A binder for the yippee-like protein of Solanoideae faced a mixed chemical problem. The site was a short strand of tyrosines and isoleucines flanked by loops, and it presented greasy side chains, polar backbone groups and charged residues close together. Covering such a surface costs its polar groups their water, so shape and hydrogen bonding have to be considered together.

Target sequence: MDKSVGLRGYCCFNCRNIVADHNDIINKEFLGIHEKGRGRAFLFSHAINVVEEPPYYIIMITGPHVVSDILCAECGKNLGWKYQRSFREVNKYKEGKIVLVKYNIIKV

Starting binder, a helical miniprotein of 76 residues: DPERRRMLRMAQRIQGLFVRLMRLKARGDQKGARKVRSKIESKADRLIKIAKRSNDDLAEEALEFAHNILRHIRKN

Backbone model:
């Protein structure tokens, strides 16, 4: 039977590899000040066909986190990051979630 | 809004320097770490001044960010 994954989703801007399902979007107006962030990003519950780089500590405008950069598995383009740990209670819901920066992905 | 963009760009620059600081400390580069720490302090102090005079919605968040940065680097 048809799977909704891959019918409506997002691809890597560079190589068109499928990296996320539209149904996994938690927040489409996610703003984060991160060394690579540029305004708009999407928070996803899940991403596919990506590679997680080693985690590192960072202080964002929202407070301290440990994050891993998220790369496209096909071409290596940096697409965003995954929250590994978020130390403030208000941010705990982000743990395990993935940010894909809007300019790094294309809706299909 | 130019003022909002200015605060965001300053915060992004400080965040980048913070990551660089952590990497320098991890590799034991004490001289490099001290130099970057001083740059972070200067820029965070400037961001605080701009945020205190700003009417933009981001001002409170930028102020808290700058204080969190200063608290961390002064403790560690």
């Amino acid at each position: 039977m048809d799977k909704s994954v891959g019918l409506r989703g997002y691809c890597c801007f560079n190589c068109r590899n499928i990296v996320a399902d539209h149904n996994d979007i938690i927040n489409k107006e996610f703003l984060g000040i991160h060394e690579k962030g540029r305004g708009r990003a999407f928070l996803f519950s899940h991403a596919i066909n990506v590679v997680e780089e080693p985690p590192y500590y960072i202080i964002m405008i929202t407070g301290p986190h440990v994050v891993s950069d998220i790369l496209c598995a096909e071409c290596g383009k940096n697409l965003g990051w995954k929250y590994q740990r978020s130390f403030r209670e208000v941010n705990k819901y982000k743990e395990g979630k993935i940010v894909l920066v809007k300019y790094n992905i294309i809706k299909v | 809004d130019p003022e909002r963009r200015r605060m965001l760009r300053m915060a992004q620059r400080i965040q980048g320097l913070f990551v660089r600081l952590m990497r320098l400390k991890a590799r034991g580069d004490q001289k490099g770490a001290r130099k970057v720490r001083s740059k972070i302090e200067s820029k965070a102090d400037r961001l605080i001044k701009i945020a205190k005079r700003s009417n933009d919605d981001l001002a409170e968040e930028a102020l808290e960010f700058a204080h969190n940065i200063l608290r961390h680097i002064r403790k560690n």

No experiment was performed; every structure and every effect on binding described here was predicted by a model.

The target's strand ran from Tyr56 to Ile59 and continued into a loop bearing Met60 and Ile61. The binder laid its first helix, including Gln15, Phe18 and Val19, against this stretch, together with Leu58, Phe65, Ile69 and His72 of its third helix. Binder Leu8 and Gln12 reached a separate target loop at Ile33 and Gly37. Each candidate was made from, and compared with, the working design, meaning the best found up to that point.

## Candidate 1: positions 15 and 58

Incorporating glutamine 15 to lysine and leucine 58 to phenylalanine in the binder was predicted to reduce affinity. Gln15 had packed against target Ile58 and Met60, and binder Leu58 against target Ile61. The candidate could not be placed reliably, so its new contacts were unknown. A charge beside nonpolar side chains or an ill-fitting ring could each have been responsible.

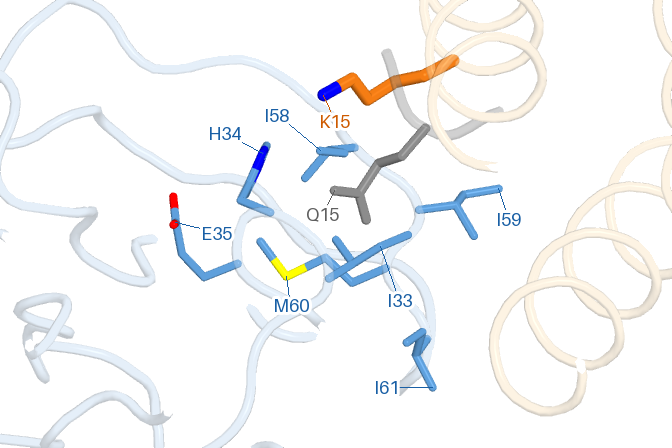
Glutamine 15 to lysine near target Ile58, Met60 and Ile61, with the old side chain in gray, the new one in orange and target residues in blue. Each close-up shows one of several predicted models, with close polar atoms joined by dashes; the discussion ignores those that don't recur across predictions.

## Candidate 2: positions 11 and 15

With alanine 11 to methionine and glutamine 15 to phenylalanine, the computed affinity fell. Ala11 had made no consistent contact, and the model found no dependable arrangement for the candidate. Phenylalanine might seem a natural partner for target Ile58 and Met60, but both substitutions added bulk to the same face of the first helix, which may have crowded it.

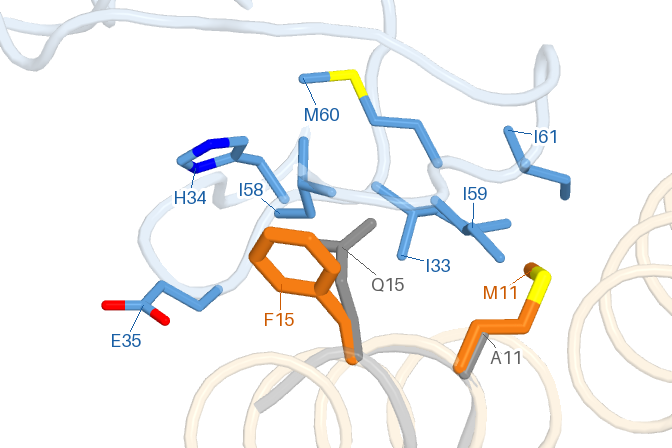
Glutamine 15 to phenylalanine and alanine 11 to methionine, overlaid on the earlier pose near target Ile33, Ile58 and Met60.

## Candidate 3: position 69

Predicted affinity after isoleucine 69 to tryptophan was about the same. The binder, however, sat differently: Ile69 had packed on target Ile59, whereas Trp69 only grazed target Leu31. The similar outcome was therefore no evidence that the large ring fitted the original site. The starting sequence remained the working design.

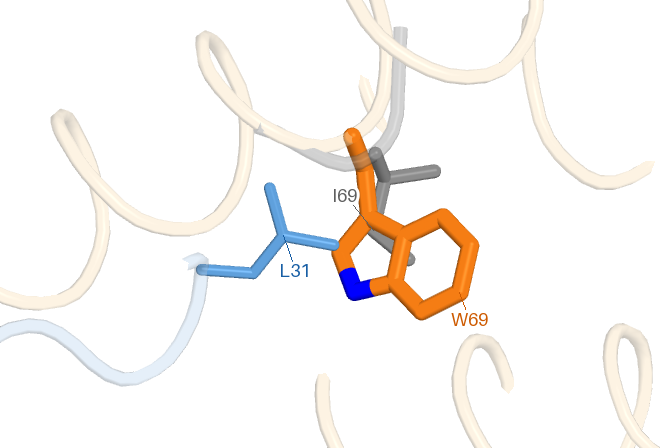
Isoleucine 69 to tryptophan near target Leu31, with the old binder overlaid on the new pose.

## Candidate 4: position 15

Incorporating glutamine 15 to arginine lowered the expected affinity. No trustworthy binding arrangement replaced the one in which Gln15 met target Ile58 and Met60. This substitution stood alone, and together with the lysine and phenylalanine candidates it suggested that the position had little room for a larger side chain, whether charged or not.

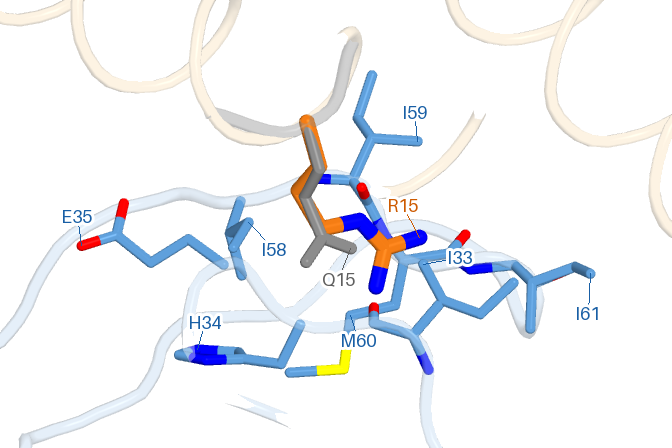
Glutamine 15 to arginine, overlaid on the earlier pose near target Ile58, Met60 and Ile61.

## Candidate 5: positions 64 and 65

With glutamate 64 to aspartate and phenylalanine 65 to leucine, the modelled affinity dropped. Glu64 had no stable partner, but Phe65 had spread across target Ile59, Met60 and Ile61. The candidate's placement was uncertain. Leucine offers less surface than an aromatic ring, a plausible cause, although the shortened acid could not be excluded.

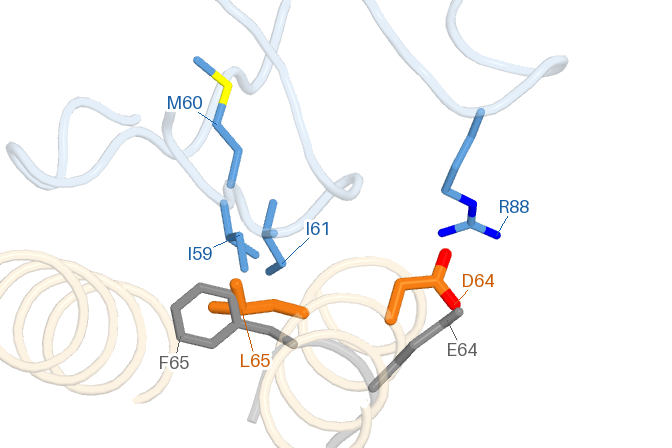
Phenylalanine 65 to leucine and glutamate 64 to aspartate, with target Ile59, Met60, Ile61 and Arg88.

## Candidate 6: position 65

Predicted affinity after phenylalanine 65 to glycine was reduced. The substitution removed the whole side chain that had covered target Ile59 through Ile61, and no convincing complex emerged. Glycine also makes a helix more flexible, so both packing and helix stability may have suffered.

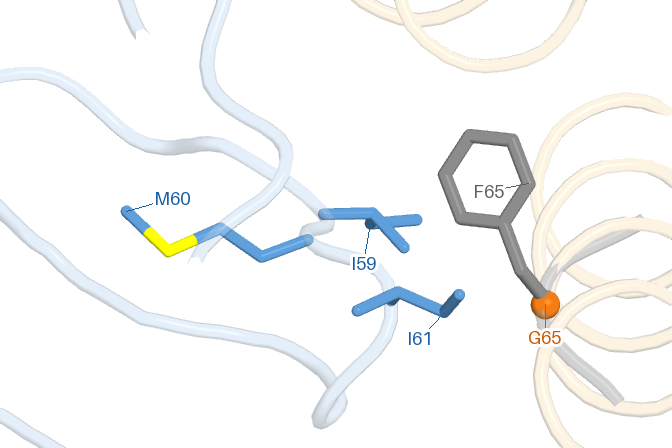
Phenylalanine 65 to glycine, overlaid on the earlier pose beside target Ile59, Met60 and Ile61.

## Candidate 7: position 11

Incorporating alanine 11 to tryptophan was predicted to weaken binding. The small alanine had lacked a regular target contact, and with tryptophan the model could not settle on a placement. A residue that touches nothing need not border a usable cavity; here the indole ring was probably too large for the space.

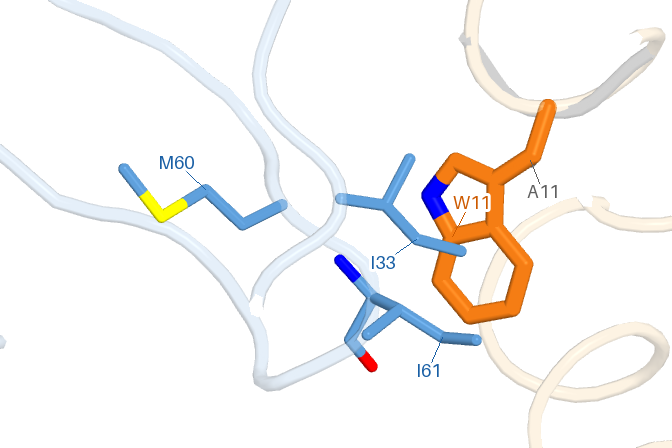
Alanine 11 to tryptophan, overlaid on the earlier pose near target Ile33, Met60 and Ile61.

## Candidate 8: position 65

With phenylalanine 65 to proline, the expected affinity declined. The ring that had rested on target Ile59, Met60 and Ile61 was gone, and the binder's position became doubtful. Proline lacks the amide hydrogen needed for helical hydrogen bonding, so it may also have distorted the third helix.

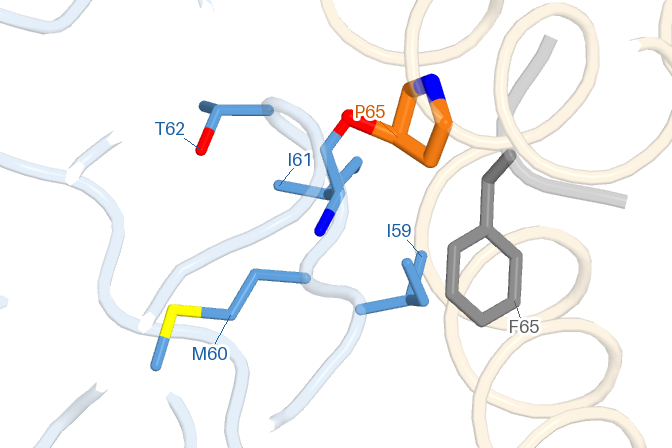
Phenylalanine 65 to proline beside target Ile59, Met60, Ile61 and Thr62.

## Candidate 9: positions 11 and 72

Computed affinity after alanine 11 to isoleucine and histidine 72 to lysine was lower. His72 had packed on target Tyr57 and Ile59, but the candidate yielded no reliable contacts to compare. Trading a flat ring for a flexible cation may have cost packing, or the branched isoleucine may have crowded position 11.

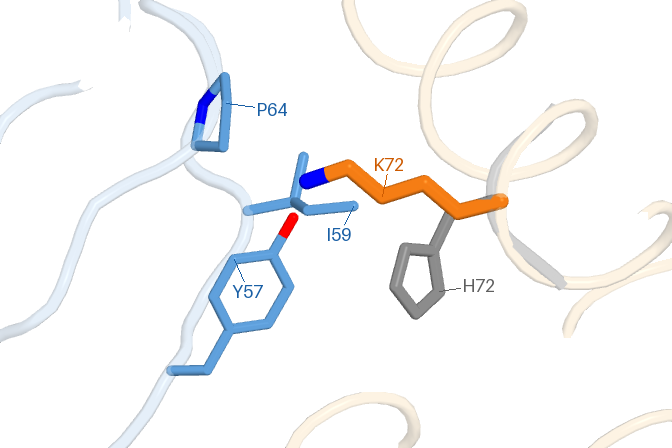
Histidine 72 to lysine, overlaid on the earlier pose near target Tyr57, Ile59 and Pro64.

## Candidate 10: positions 18 and 65

Incorporating phenylalanine 18 to aspartate and phenylalanine 65 to aspartate reduced the predicted affinity. Phe18 had lain along target Tyr57, Ile58 and Ile59, sharing the last with Phe65. No credible complex remained. Carboxylates are costly to bury against hydrocarbon, which offered a likely explanation, though the pair did not isolate the role of Phe18.

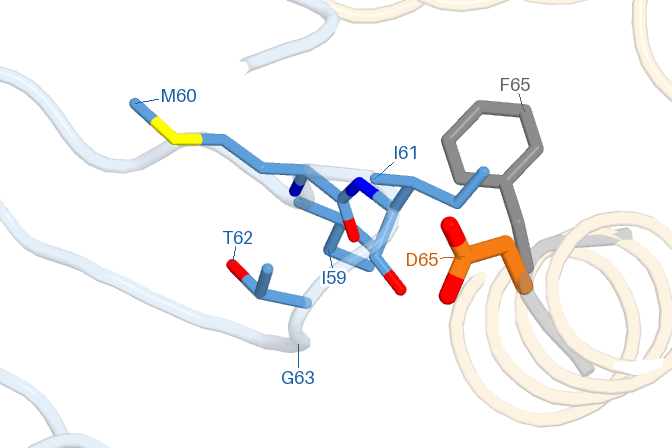
Phenylalanine 65 to aspartate, overlaid on the earlier pose near target Ile59, Met60 and Ile61.

## Candidate 11: position 69

With isoleucine 69 to alanine, the modelled affinity fell. Ile69 had touched target Ile59, and the shortened variant could not be positioned with confidence. Since tryptophan had also failed to preserve the original arrangement, that arrangement seemed to favor a medium-sized nonpolar residue here. The working design was still the starting sequence.

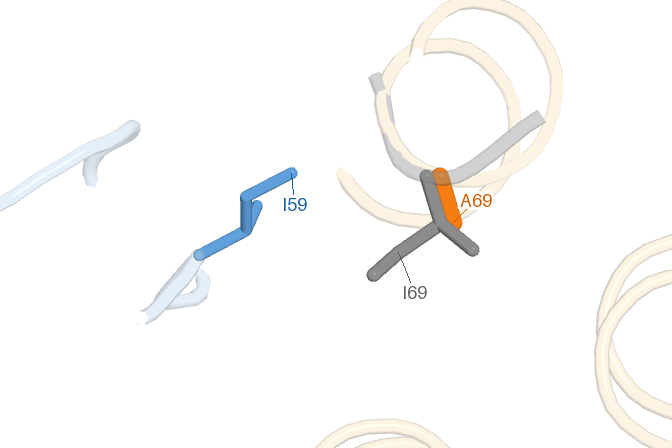
Isoleucine 69 to alanine, overlaid on the earlier pose beside target Ile59.

## Candidate 12: position 61

Predicted affinity after glutamate 61 to glutamine was improved. Binder Glu61, on the third helix, had only brushed target Ile61; Gln61 packed against it and hydrogen-bonded to its backbone. An amide is close to a carboxylate in shape, but it can donate hydrogen bonds and is cheaper to bury, which probably suited this nonpolar loop.

Neighboring contacts shifted too. Binder Leu8 gained packing on target His34, while binder Gln15 left target Ile58 and formed a hydrogen bond to the backbone of target Ile61. This candidate became the working design.

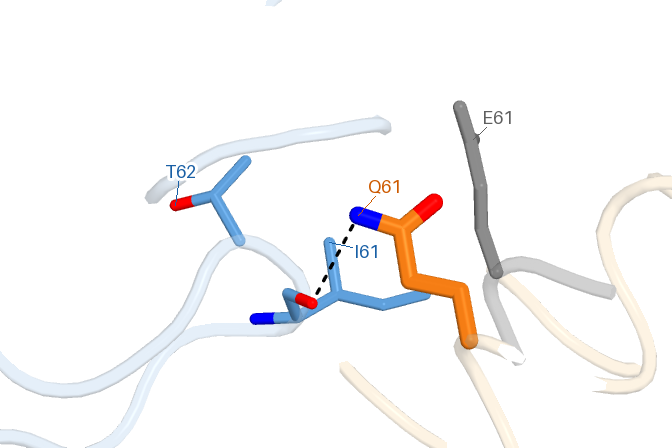
Glutamate 61 to glutamine beside target Ile61 and Thr62.

## Candidate 13: position 15

Incorporating glutamine 15 to serine was predicted to boost affinity. Gln15 had packed on target Met60 and bonded to the backbone of target Ile61; Ser15 instead hydrogen-bonded to the backbone of target Ile59, in the strand itself. A short hydroxyl side chain could plausibly satisfy the strand at close range, consistent with the poorer results for larger residues. Ser15 joined Gln61 in the working design.

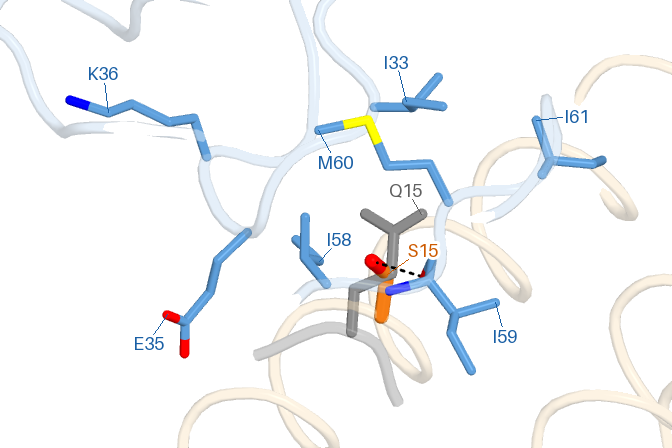
Glutamine 15 to serine near target Ile58, Ile59, Met60 and Ile61.

## Candidate 14: position 64

With glutamate 64 to alanine, the computed affinity stayed about where it was. In the working design, Glu64 had by now formed a salt bridge with target Arg88. Alanine lost it, and binder Arg9 came close to the like-charged target Arg38. The ion pair apparently contributed little, perhaps because water competed for both charges. The substitution was not kept.

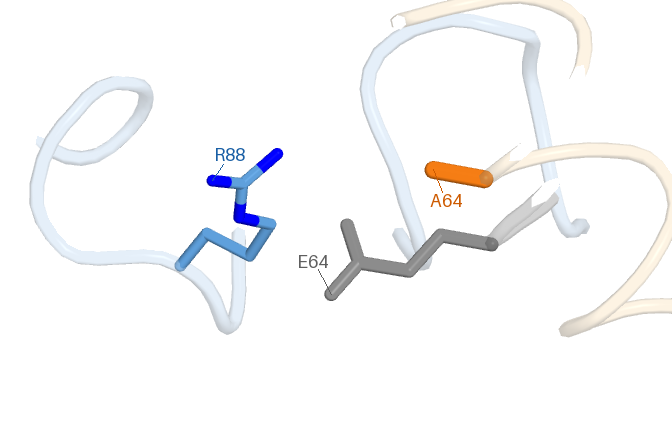
Glutamate 64 to alanine near target Arg88.

## Candidate 15: positions 12 and 64

Predicted affinity after glutamine 12 to methionine and glutamate 64 to arginine was greatly reduced. The binder adopted a different orientation. Gln12 had packed on target Ile33 and Gly37, whereas Met12 lay against target Pro64, Phe87 and Arg88. Binder Arg64 lost the salt bridge and found no lasting partner.

Because alanine had been tolerated at position 64, loss of the bridge alone was an unlikely cause. Repulsion from target Arg88, loss of the polar side chain at position 12, or both might have displaced the binder. Neither substitution was retained.

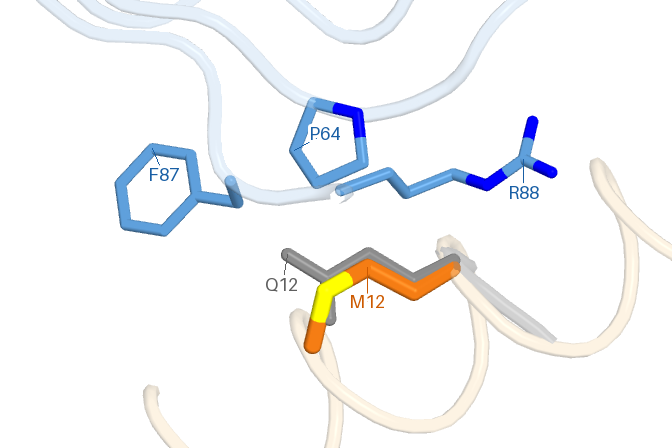
Glutamine 12 to methionine with target Pro64, Phe87 and Arg88, the old binder overlaid on the new pose.

## Candidate 16: positions 22 and 72

Incorporating methionine 22 to glutamine and histidine 72 to tryptophan raised the predicted affinity. Met22, on the first helix, had made no persistent contact, while Gln22 hydrogen-bonded to the backbone of target Tyr57. His72 had packed on target Tyr57 and Ile59, and Trp72 kept the contact with Ile59 alone. The new hydrogen bond and the broader ring were both reasonable sources of the gain, and their effects were not separated. Both were carried forward.

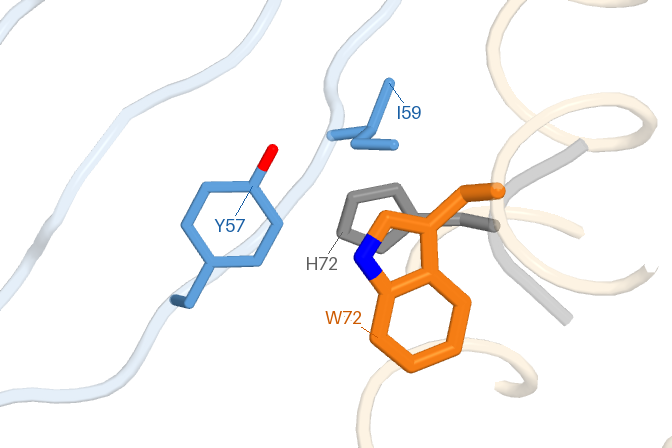
Histidine 72 to tryptophan beside target Tyr57 and Ile59.

## The final design and its interface

The best design overall combined Ser15, Gln22, Gln61 and Trp72. It was predicted to bind far better than the start, with a confidently modelled interface.

Final sequence: DPERRRMLRMAQRISGLFVRLQRLKARGDQKGARKVRSKIESKADRLIKIAKRSNDDLAEQALEFAHNILRWIRKN

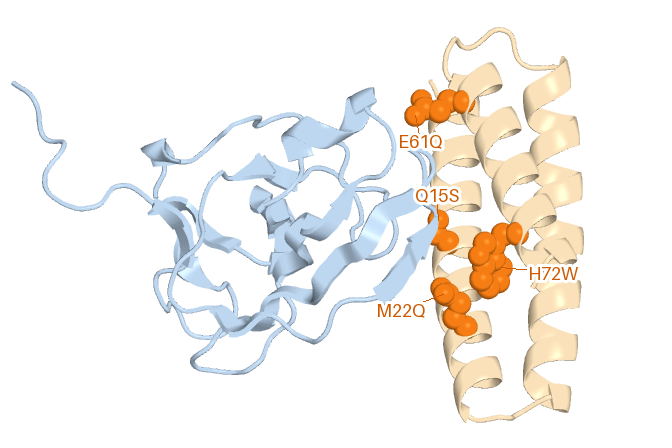
The final complex, with the target in pale blue, the binder in pale orange and the side chains that differ from the start as orange spheres.

The predictions favored nonpolar cover over the target's Tyr56 to Ile61 stretch. Binder Phe18 and Val19 lay along the strand, Phe65, Ile69 and Trp72 converged on target Ile59, and Leu8, Ala11 and Leu58 met target Ile61. The best-supported choices were a broad aromatic ring at binder position 65 and a medium-sized hydrophobic residue at 69.

Around this cover, they favored neutral polar residues that reached the target's backbone: a small serine at 15 for Ile59, glutamine at 61 for Ile61 and, less certainly, glutamine at 22 for Tyr57. Binder Gln12 likewise bonded to the backbone of target Gly37. The salt bridge from binder Glu64 appeared dispensable, and binder Arg9 remained near target Arg38, an unresolved like-charge pairing.

The predictions argued against added bulk at binder positions 11 and 15, smaller or helix-breaking residues at 65, trimming of 69, and charges set against the target's isoleucine-rich surface.